# Nanobody design against a bacterial GIY-YIG nuclease family protein

The starting design was a 122-residue nanobody (VHH) modelled on a bacterial GIY-YIG nuclease family protein. All structures and outcomes here were computed, and none was measured.

Target sequence: MRTCYVYILSSQTRTLYVGVTSDLSRRMAEHRAKIGSRFAAKYNVTRLVHVESFDSISEAIIREKQIKGWRRSKKLALIRMHNPRWRDLADEP

Starting nanobody: QVQLQESGGGLVQAGGSLRLSCAASGTTLSSNGMGWYRQAPGKERELVAGIDIFGNTFYADSVKGRFTISRDNAKNTVYLQMNSLKPEDTAVYYCAVLARIRGRPGIVRAYWGQGTQVTVSS

Predicted starting complex, target first:
Amino acid sequence: MRTCYVYILSSQTRTLYVGVTSDLSRRMAEHRAKIGSRFAAKYNVTRLVHVESFDSISEAIIREKQIKGWRRSKKLALIRMHNPRWRDLADEP
Amino acid sequence: QVQLQESGGGLVQAGGSLRLSCAASGTTLSSNGMGWYRQAPGKERELVAGIDIFGNTFYADSVKGRFTISRDNAKNTVYLQMNSLKPEDTAVYYCAVLARIRGRPGIVRAYWGQGTQVTVSS
Repeated sequence: MRTCYVYILSSQTRTLYVGVTSDLSRRMAEHRAKIGSRFAAKYNVTRLVHVESFDSISEAIIREKQIKGWRRSKKLALIRMHNPRWRDLADEP
Repeated sequence: QVQLQESGGGLVQAGGSLRLSCAASGTTLSSNGMGWYRQAPGKERELVAGIDIFGNTFYADSVKGRFTISRDNAKNTVYLQMNSLKPEDTAVYYCAVLARIRGRPGIVRAYWGQGTQVTVSS
């Protein structure tokens, strides 16, 4: 059993990117270096504003697809629930 | 360990009111974001109302002015007061909390209640 993460990145103008990974630290470093997603690189979408953990990749993939399909307002509401100040969670201890 | 128990659903005539309750154990609601979601048959589960970690409330457009989310920290319970109910409000309503993982404050895990049926007859 390996922990997996569904995450949301935000640009300064709150353009959002939804992703899934089993290695959050490596994936965040890749996004900051603009590797692995043309969309995130094009729109400088690097602030980690939401992270959910899962015990299986299957559950994480289902959640990622669900969130990706949401209207912007639903994604914003999800982020607001836990991170209303839009902090970069990669900088949290 | 985190458990959510919803109550208060039922059958009500259009224009009526219901109050849903969600009692939590294994986590403190006042320190976590939480919300009410609903799912009608054949439709995706949608957020209806939420309270963020600072206590600010927000609502789906379809329920603004009719639904009110509130929290009783002493009872570790969240409520959804539903007024002016319409047939389109018919759904299973779920309580959810985004609970922080111990030692990893930027990461959450979602916990869901079992759901409570709300049926609004015309």

Numbering runs sequentially along each chain, without an antibody numbering scheme.

The nanobody's CDR2 lay against a target helix and the loop after it. Ile53 made a backbone hydrogen bond with target Met81, while Asp52, Phe54 and Phe58 covered the target surface from Ala77 to Arg85. The binder's Leu47 and Leu98 also met Met81.

CDR3 ran along a target strand, where Val108 paired its backbone with target Val51 and Ser53. Beside it, Ile107 rested on target Tyr5 and Val51, and Arg109 formed a salt bridge with target Asp55.

## 1. I53L

With I53L in CDR2, the variant ranked far worse than the starting design. Ile53 had nestled against target His82 and Pro84 while bonding to Met81, but leucine gave no reliable binding mode. The two are equally hydrophobic, so isoleucine's branching next to the backbone probably mattered.

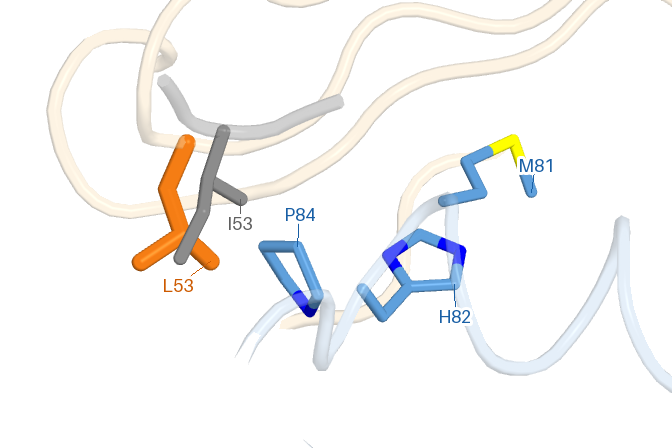
I53L beside target Met81, His82 and Pro84, with the old side chain gray, the new one orange and target residues blue. In every panel, a dashed line is a polar contact in that particular model; only those that persist from model to model count as bonds in the text.

## 2. T28I, F54Y, A110L

Predicted binding was stronger with T28I, F54Y and A110L. Binder position 28 in CDR1 still made no consistent contact, and Tyr54 kept phenylalanine's packing against target Pro84 and Arg85. Leu110 in CDR3 newly grazed target Arg63. Elsewhere, Leu98 reached target Leu78, while Leu47 left target Met81 and Phe58 left target Ala77. No single substitution could be credited, and all three passed into the current lead.

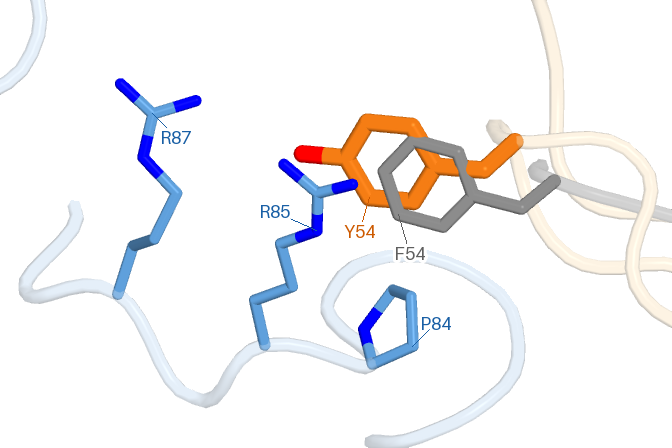
F54Y with target Pro84, Arg85 and Arg87.

## 3. F58Y, V108A, R109A

Combining F58Y, V108A and R109A put the variant far behind the current lead in the prediction. It could not be placed dependably on the target. Alanine removed Val108's bulk against target His82 and Arg109's bonds to target Ser53 and Asp55, while tyrosine added a hydroxyl near target Arg80 and Met81. Any of these could have been responsible.

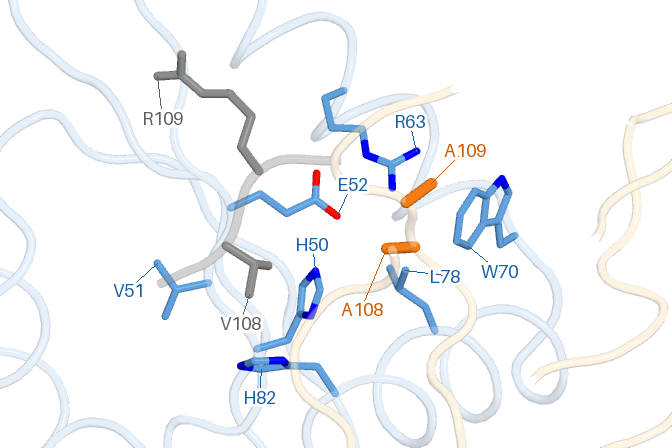
V108A and R109A laid onto the earlier design's pose, with target residues including Val51, Glu52 and His82.

## 4. G33Y, M34L, G35M

The CDR1 substitutions G33Y, M34L and G35M scored far below the current lead. All three original residues had lightly touched target Met81, and afterwards the complex was uncertain. Replacing the glycines with large side chains may have crowded the space that Met81 occupied.

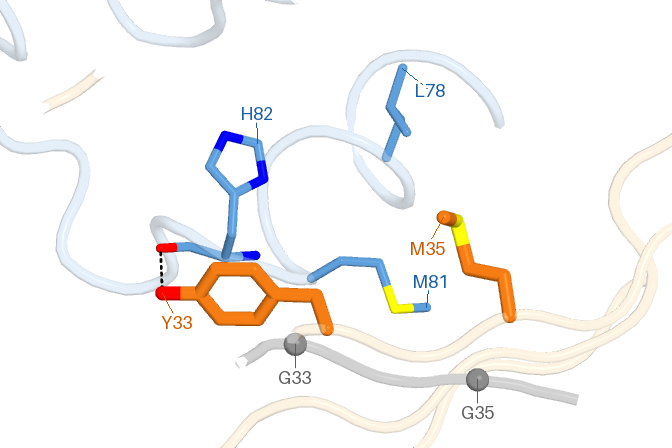
G33Y and G35M near target Leu78, Met81 and His82.

## 5. R100S

R100S in CDR3 was expected to give a stronger binder, and it became the current lead. Arg100 had packed against target His82, whereas serine only brushed it, and Pro105 lost its contact with target Pro93. Reduced contact does not explain a gain, though shedding a long, charged side chain may have eased the loop's fit.

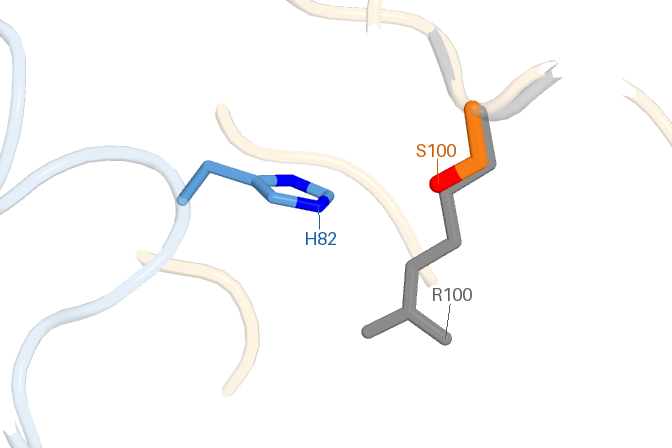
R100S next to target His82.

## 6. M34V, I53K, L98P

The variant carrying M34V, I53K and L98P ranked far worse. Val34 grazed target Met81 as methionine had, but Lys53 kept neither isoleucine's backbone bond nor its packing. Pro98 touched target His82 in place of Leu78 and Met81. The binder's Tyr37 and Arg45 now reached target Trp70, suggesting that the nanobody had shifted as its hydrophobic hold on the helix loosened.

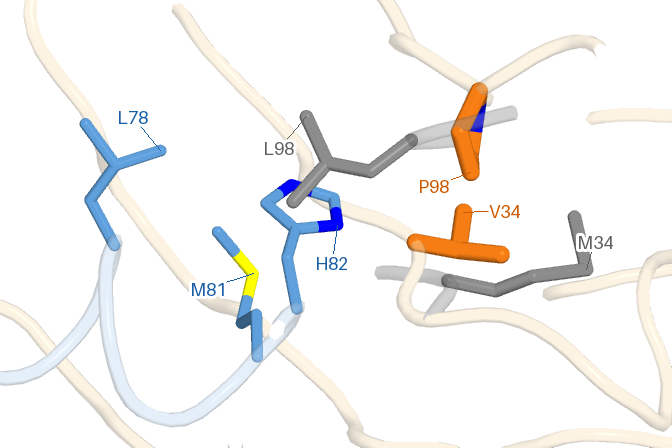
L98P and M34V with target Leu78, Met81 and His82.

## 7. A99I, S100P, I101V

A99I, S100P and I101V in CDR3 came out ahead in the prediction and were carried forward. The contacts did not show why. As before, binder position 99 had no consistent partner, position 100 skimmed target His82, and position 101 skimmed target Ser53. Proline and branched side chains restrict a backbone, so together they may have steadied the loop.

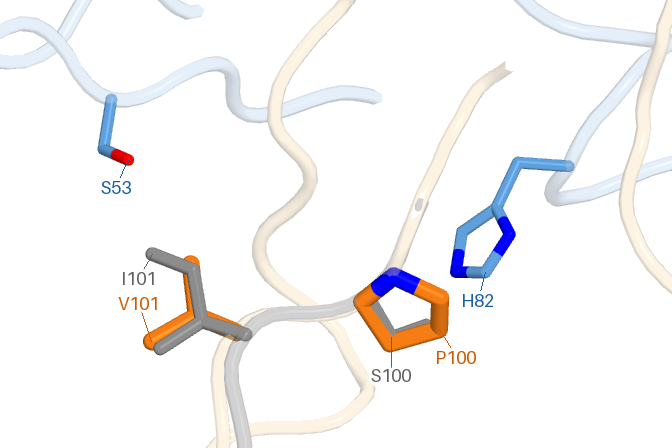
S100P and I101V near target Ser53 and His82.

## 8. T57K, V101P, I107T

Predicted binding was far weaker with T57K, V101P and I107T. Lys57 still grazed target Arg80, Pro101 still grazed target Ser53, and Thr107 kept isoleucine's partners, target Tyr5, Val51 and Ser53. These unchanged contacts left the drop unexplained. A polar threonine on a largely hydrophobic patch, like charges near Arg80, or a distorted CDR3 were all possible causes.

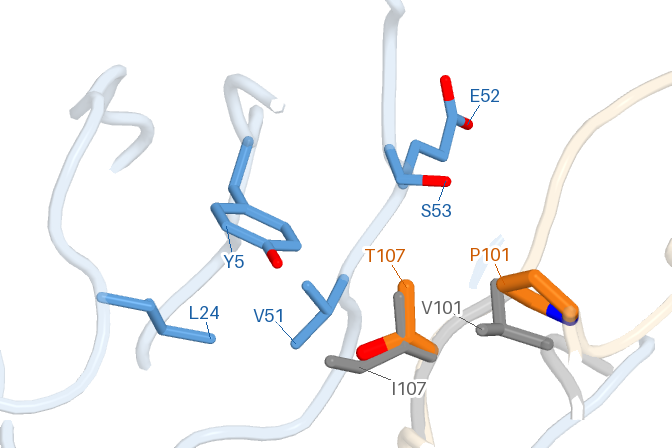
I107T and V101P with target Tyr5, Leu24 and Val51 to Ser53.

## 9. I28T, Y54F, P100S

Reverting to earlier residues through I28T, Y54F and P100S left the ranking about level, so the current lead stayed. In the lead, Tyr54 had formed a hydrogen bond with target Arg85. Phenylalanine lost it but still packed against target Pro84 and Arg85, and contacts at the other two positions were unchanged. The ring therefore seemed more important than its hydroxyl, unless the changes offset one another.

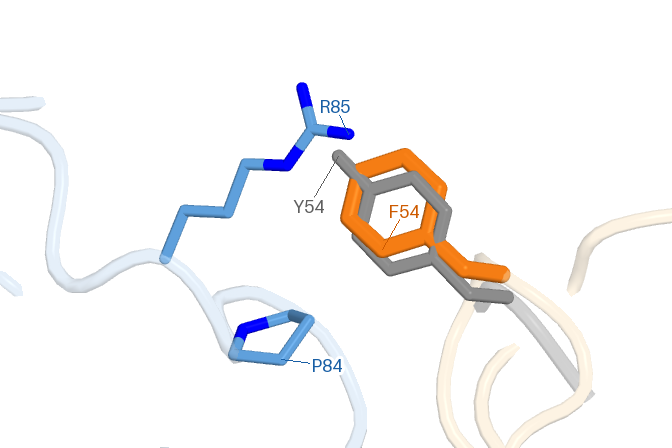
Y54F against target Pro84 and Arg85.

## 10. T57V

T57V in CDR2 scored about the same as the current lead and was not kept. Valine gave up threonine's faint contact with target Arg80. The two side chains are similar in shape, and the hydroxyl apparently contributed little at this edge of the interface.

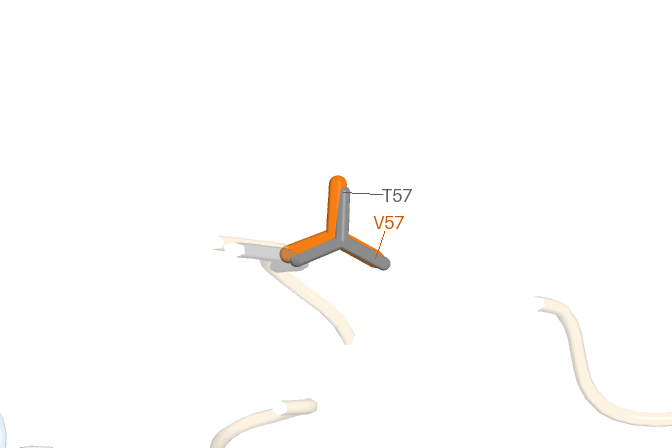
T57V, with no target residue close enough to be drawn.

## 11. D52S, F58L, I107R

With D52S, F58L and I107R, the variant was expected to be a far weaker binder. No trustworthy complex emerged. In the lead, Asp52 had formed a salt bridge with target Arg80, Phe58 had covered target Ala77, Arg80 and Met81, and Ile107 had lain on target Tyr5 and Val51. Losing a charge pair, shrinking a contact surface and adding charge to a hydrophobic patch could each have hurt.

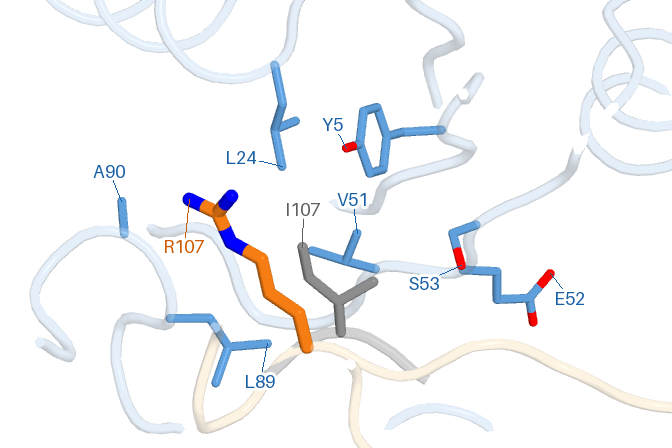
I107R among target residues including Tyr5, Val51 and Ser53.

## 12. L98Y, V101P, L110K

L98Y, V101P and L110K together fell far behind in the prediction. The nanobody's placement became uncertain. Leu98 had packed against target Met81, where tyrosine may have been too bulky. Val101 had only brushed target Ser53, and Leu110 target Glu52 and Arg63. V101P also appeared in variant 8, but was never tested alone.

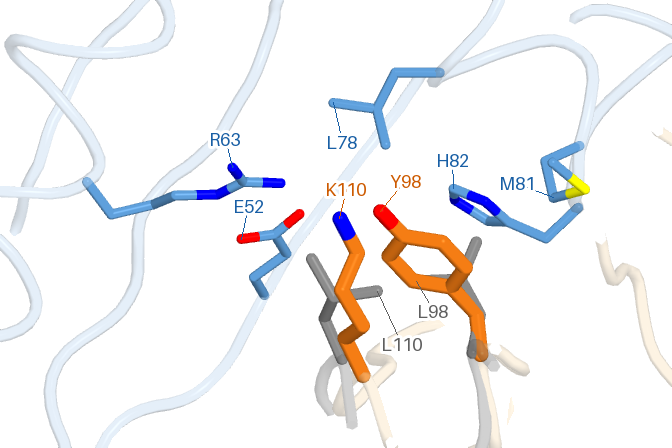
L98Y and L110K with target Glu52, Arg63, Leu78, Met81 and His82.

## 13. I53R

I53R alone ranked worse than the current lead. Arginine lost the backbone bond to target Met81 and the packing on target Pro84, remaining only marginally in touch with Met81 and His82. The binder's Tyr37 moved from target Met81 to Trp70, and Glu46 replaced Glu44 as the partner of target Lys74. As with leucine, a side chain lacking isoleucine's shape appeared to seat CDR2 poorly.

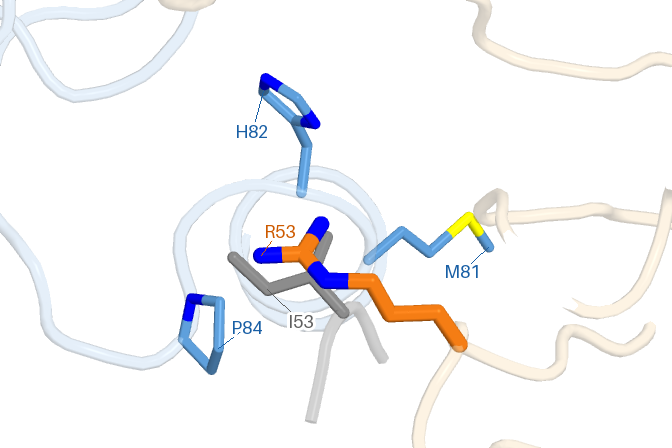
I53R beside target Met81, His82 and Pro84.

## 14. G35R, D52P, R109N

The combination of G35R, D52P and R109N scored far below the current lead. The model offered no convincing arrangement. The substitutions removed the charges that had paired Asp52 with target Arg80 and Arg109 with target Asp55. They also put a large residue where Gly35 had approached target Met81, and these effects could not be separated.

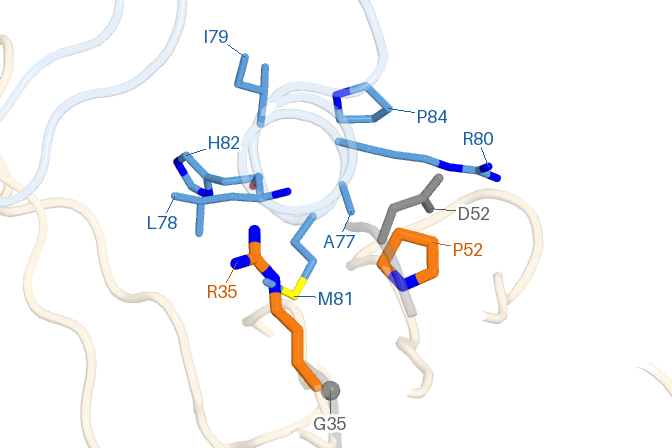
D52P and G35R laid onto the earlier design's pose, with target Ala77 to His82 and Pro84.

## 15. Y54W

Y54W made predicted binding weaker. Tryptophan still touched target Pro84 but lost both the packing and the hydrogen bond with target Arg85. The binder's Asp52 left target Pro84, and Leu47 reached target Trp70. Since phenylalanine and tyrosine had both fitted, the larger double ring probably displaced the nanobody.

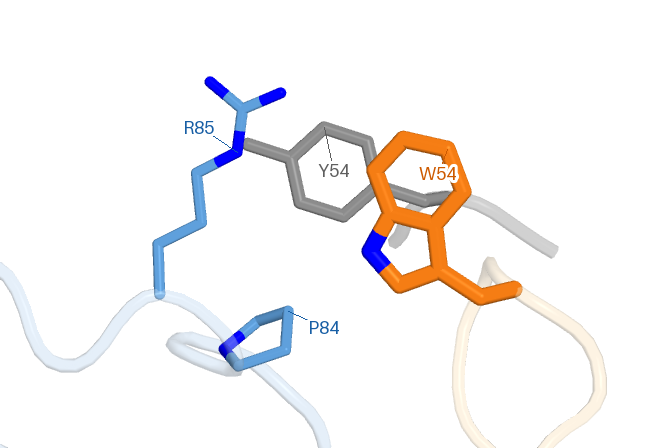
Y54W with target Pro84 and Arg85.

## 16. I53P, T57V, I107L

The variant with I53P, T57V and I107L ranked far worse. Pro53 still packed against target His82 and Pro84, but the backbone bond to target Met81 was gone, consistent with proline's lack of an amide hydrogen. Val57 grazed target Arg80, and Leu107 kept isoleucine's partners. T57V alone had been neutral, which pointed toward I53P, I107L or both.

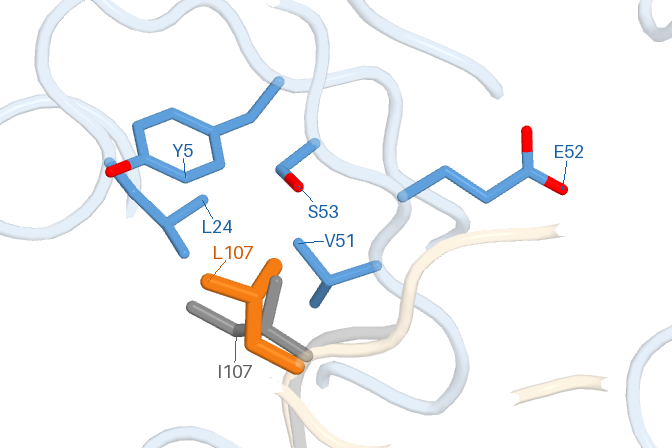
I107L with target Tyr5, Leu24 and Val51 to Ser53.

## The resulting design

Variant 7 was the best overall and ranked far better than the start, with a confidently predicted interface. It carried T28I, F54Y, A99I, R100P, I101V and A110L.

Final nanobody: QVQLQESGGGLVQAGGSLRLSCAASGTILSSNGMGWYRQAPGKERELVAGIDIYGNTFYADSVKGRFTISRDNAKNTVYLQMNSLKPEDTAVYYCAVLIPVRGRPGIVRLYWGQGTQVTVSS

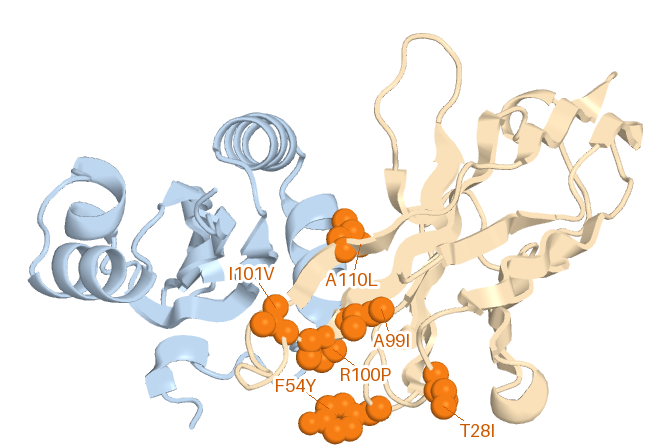
The whole final complex, with the target pale blue, the binder pale orange and side chains that differ from the start as orange spheres.

## What the predictions favored

At the target helix, the predictions favored a hydrophobic surround for Met81, supplied by the binder's Tyr37, Leu47, Phe58 and Leu98, with glycines at 33 and 35. The clearest preferences were isoleucine at binder position 53, with its backbone bond to target Met81, and a single aromatic ring at 54 against target Pro84 and Arg85.

Along the target strand, the favored designs kept hydrophobic Ile107 and the backbone pairing of Val108. Complementary charges flanked these patches: the binder's Glu44, Asp52 and Arg109 met target Lys74, Arg80 and Asp55, respectively. Support for these residues was less direct, because they were changed only in groups or not at all.

The predictions disfavored leucine or arginine at binder position 53, tryptophan at 54 and arginine at 100. Combinations that filled the CDR1 glycines or removed salt bridges also fared badly. Gains came from changes around the main contacts, chiefly in CDR3, that left both the helix and strand anchors in place.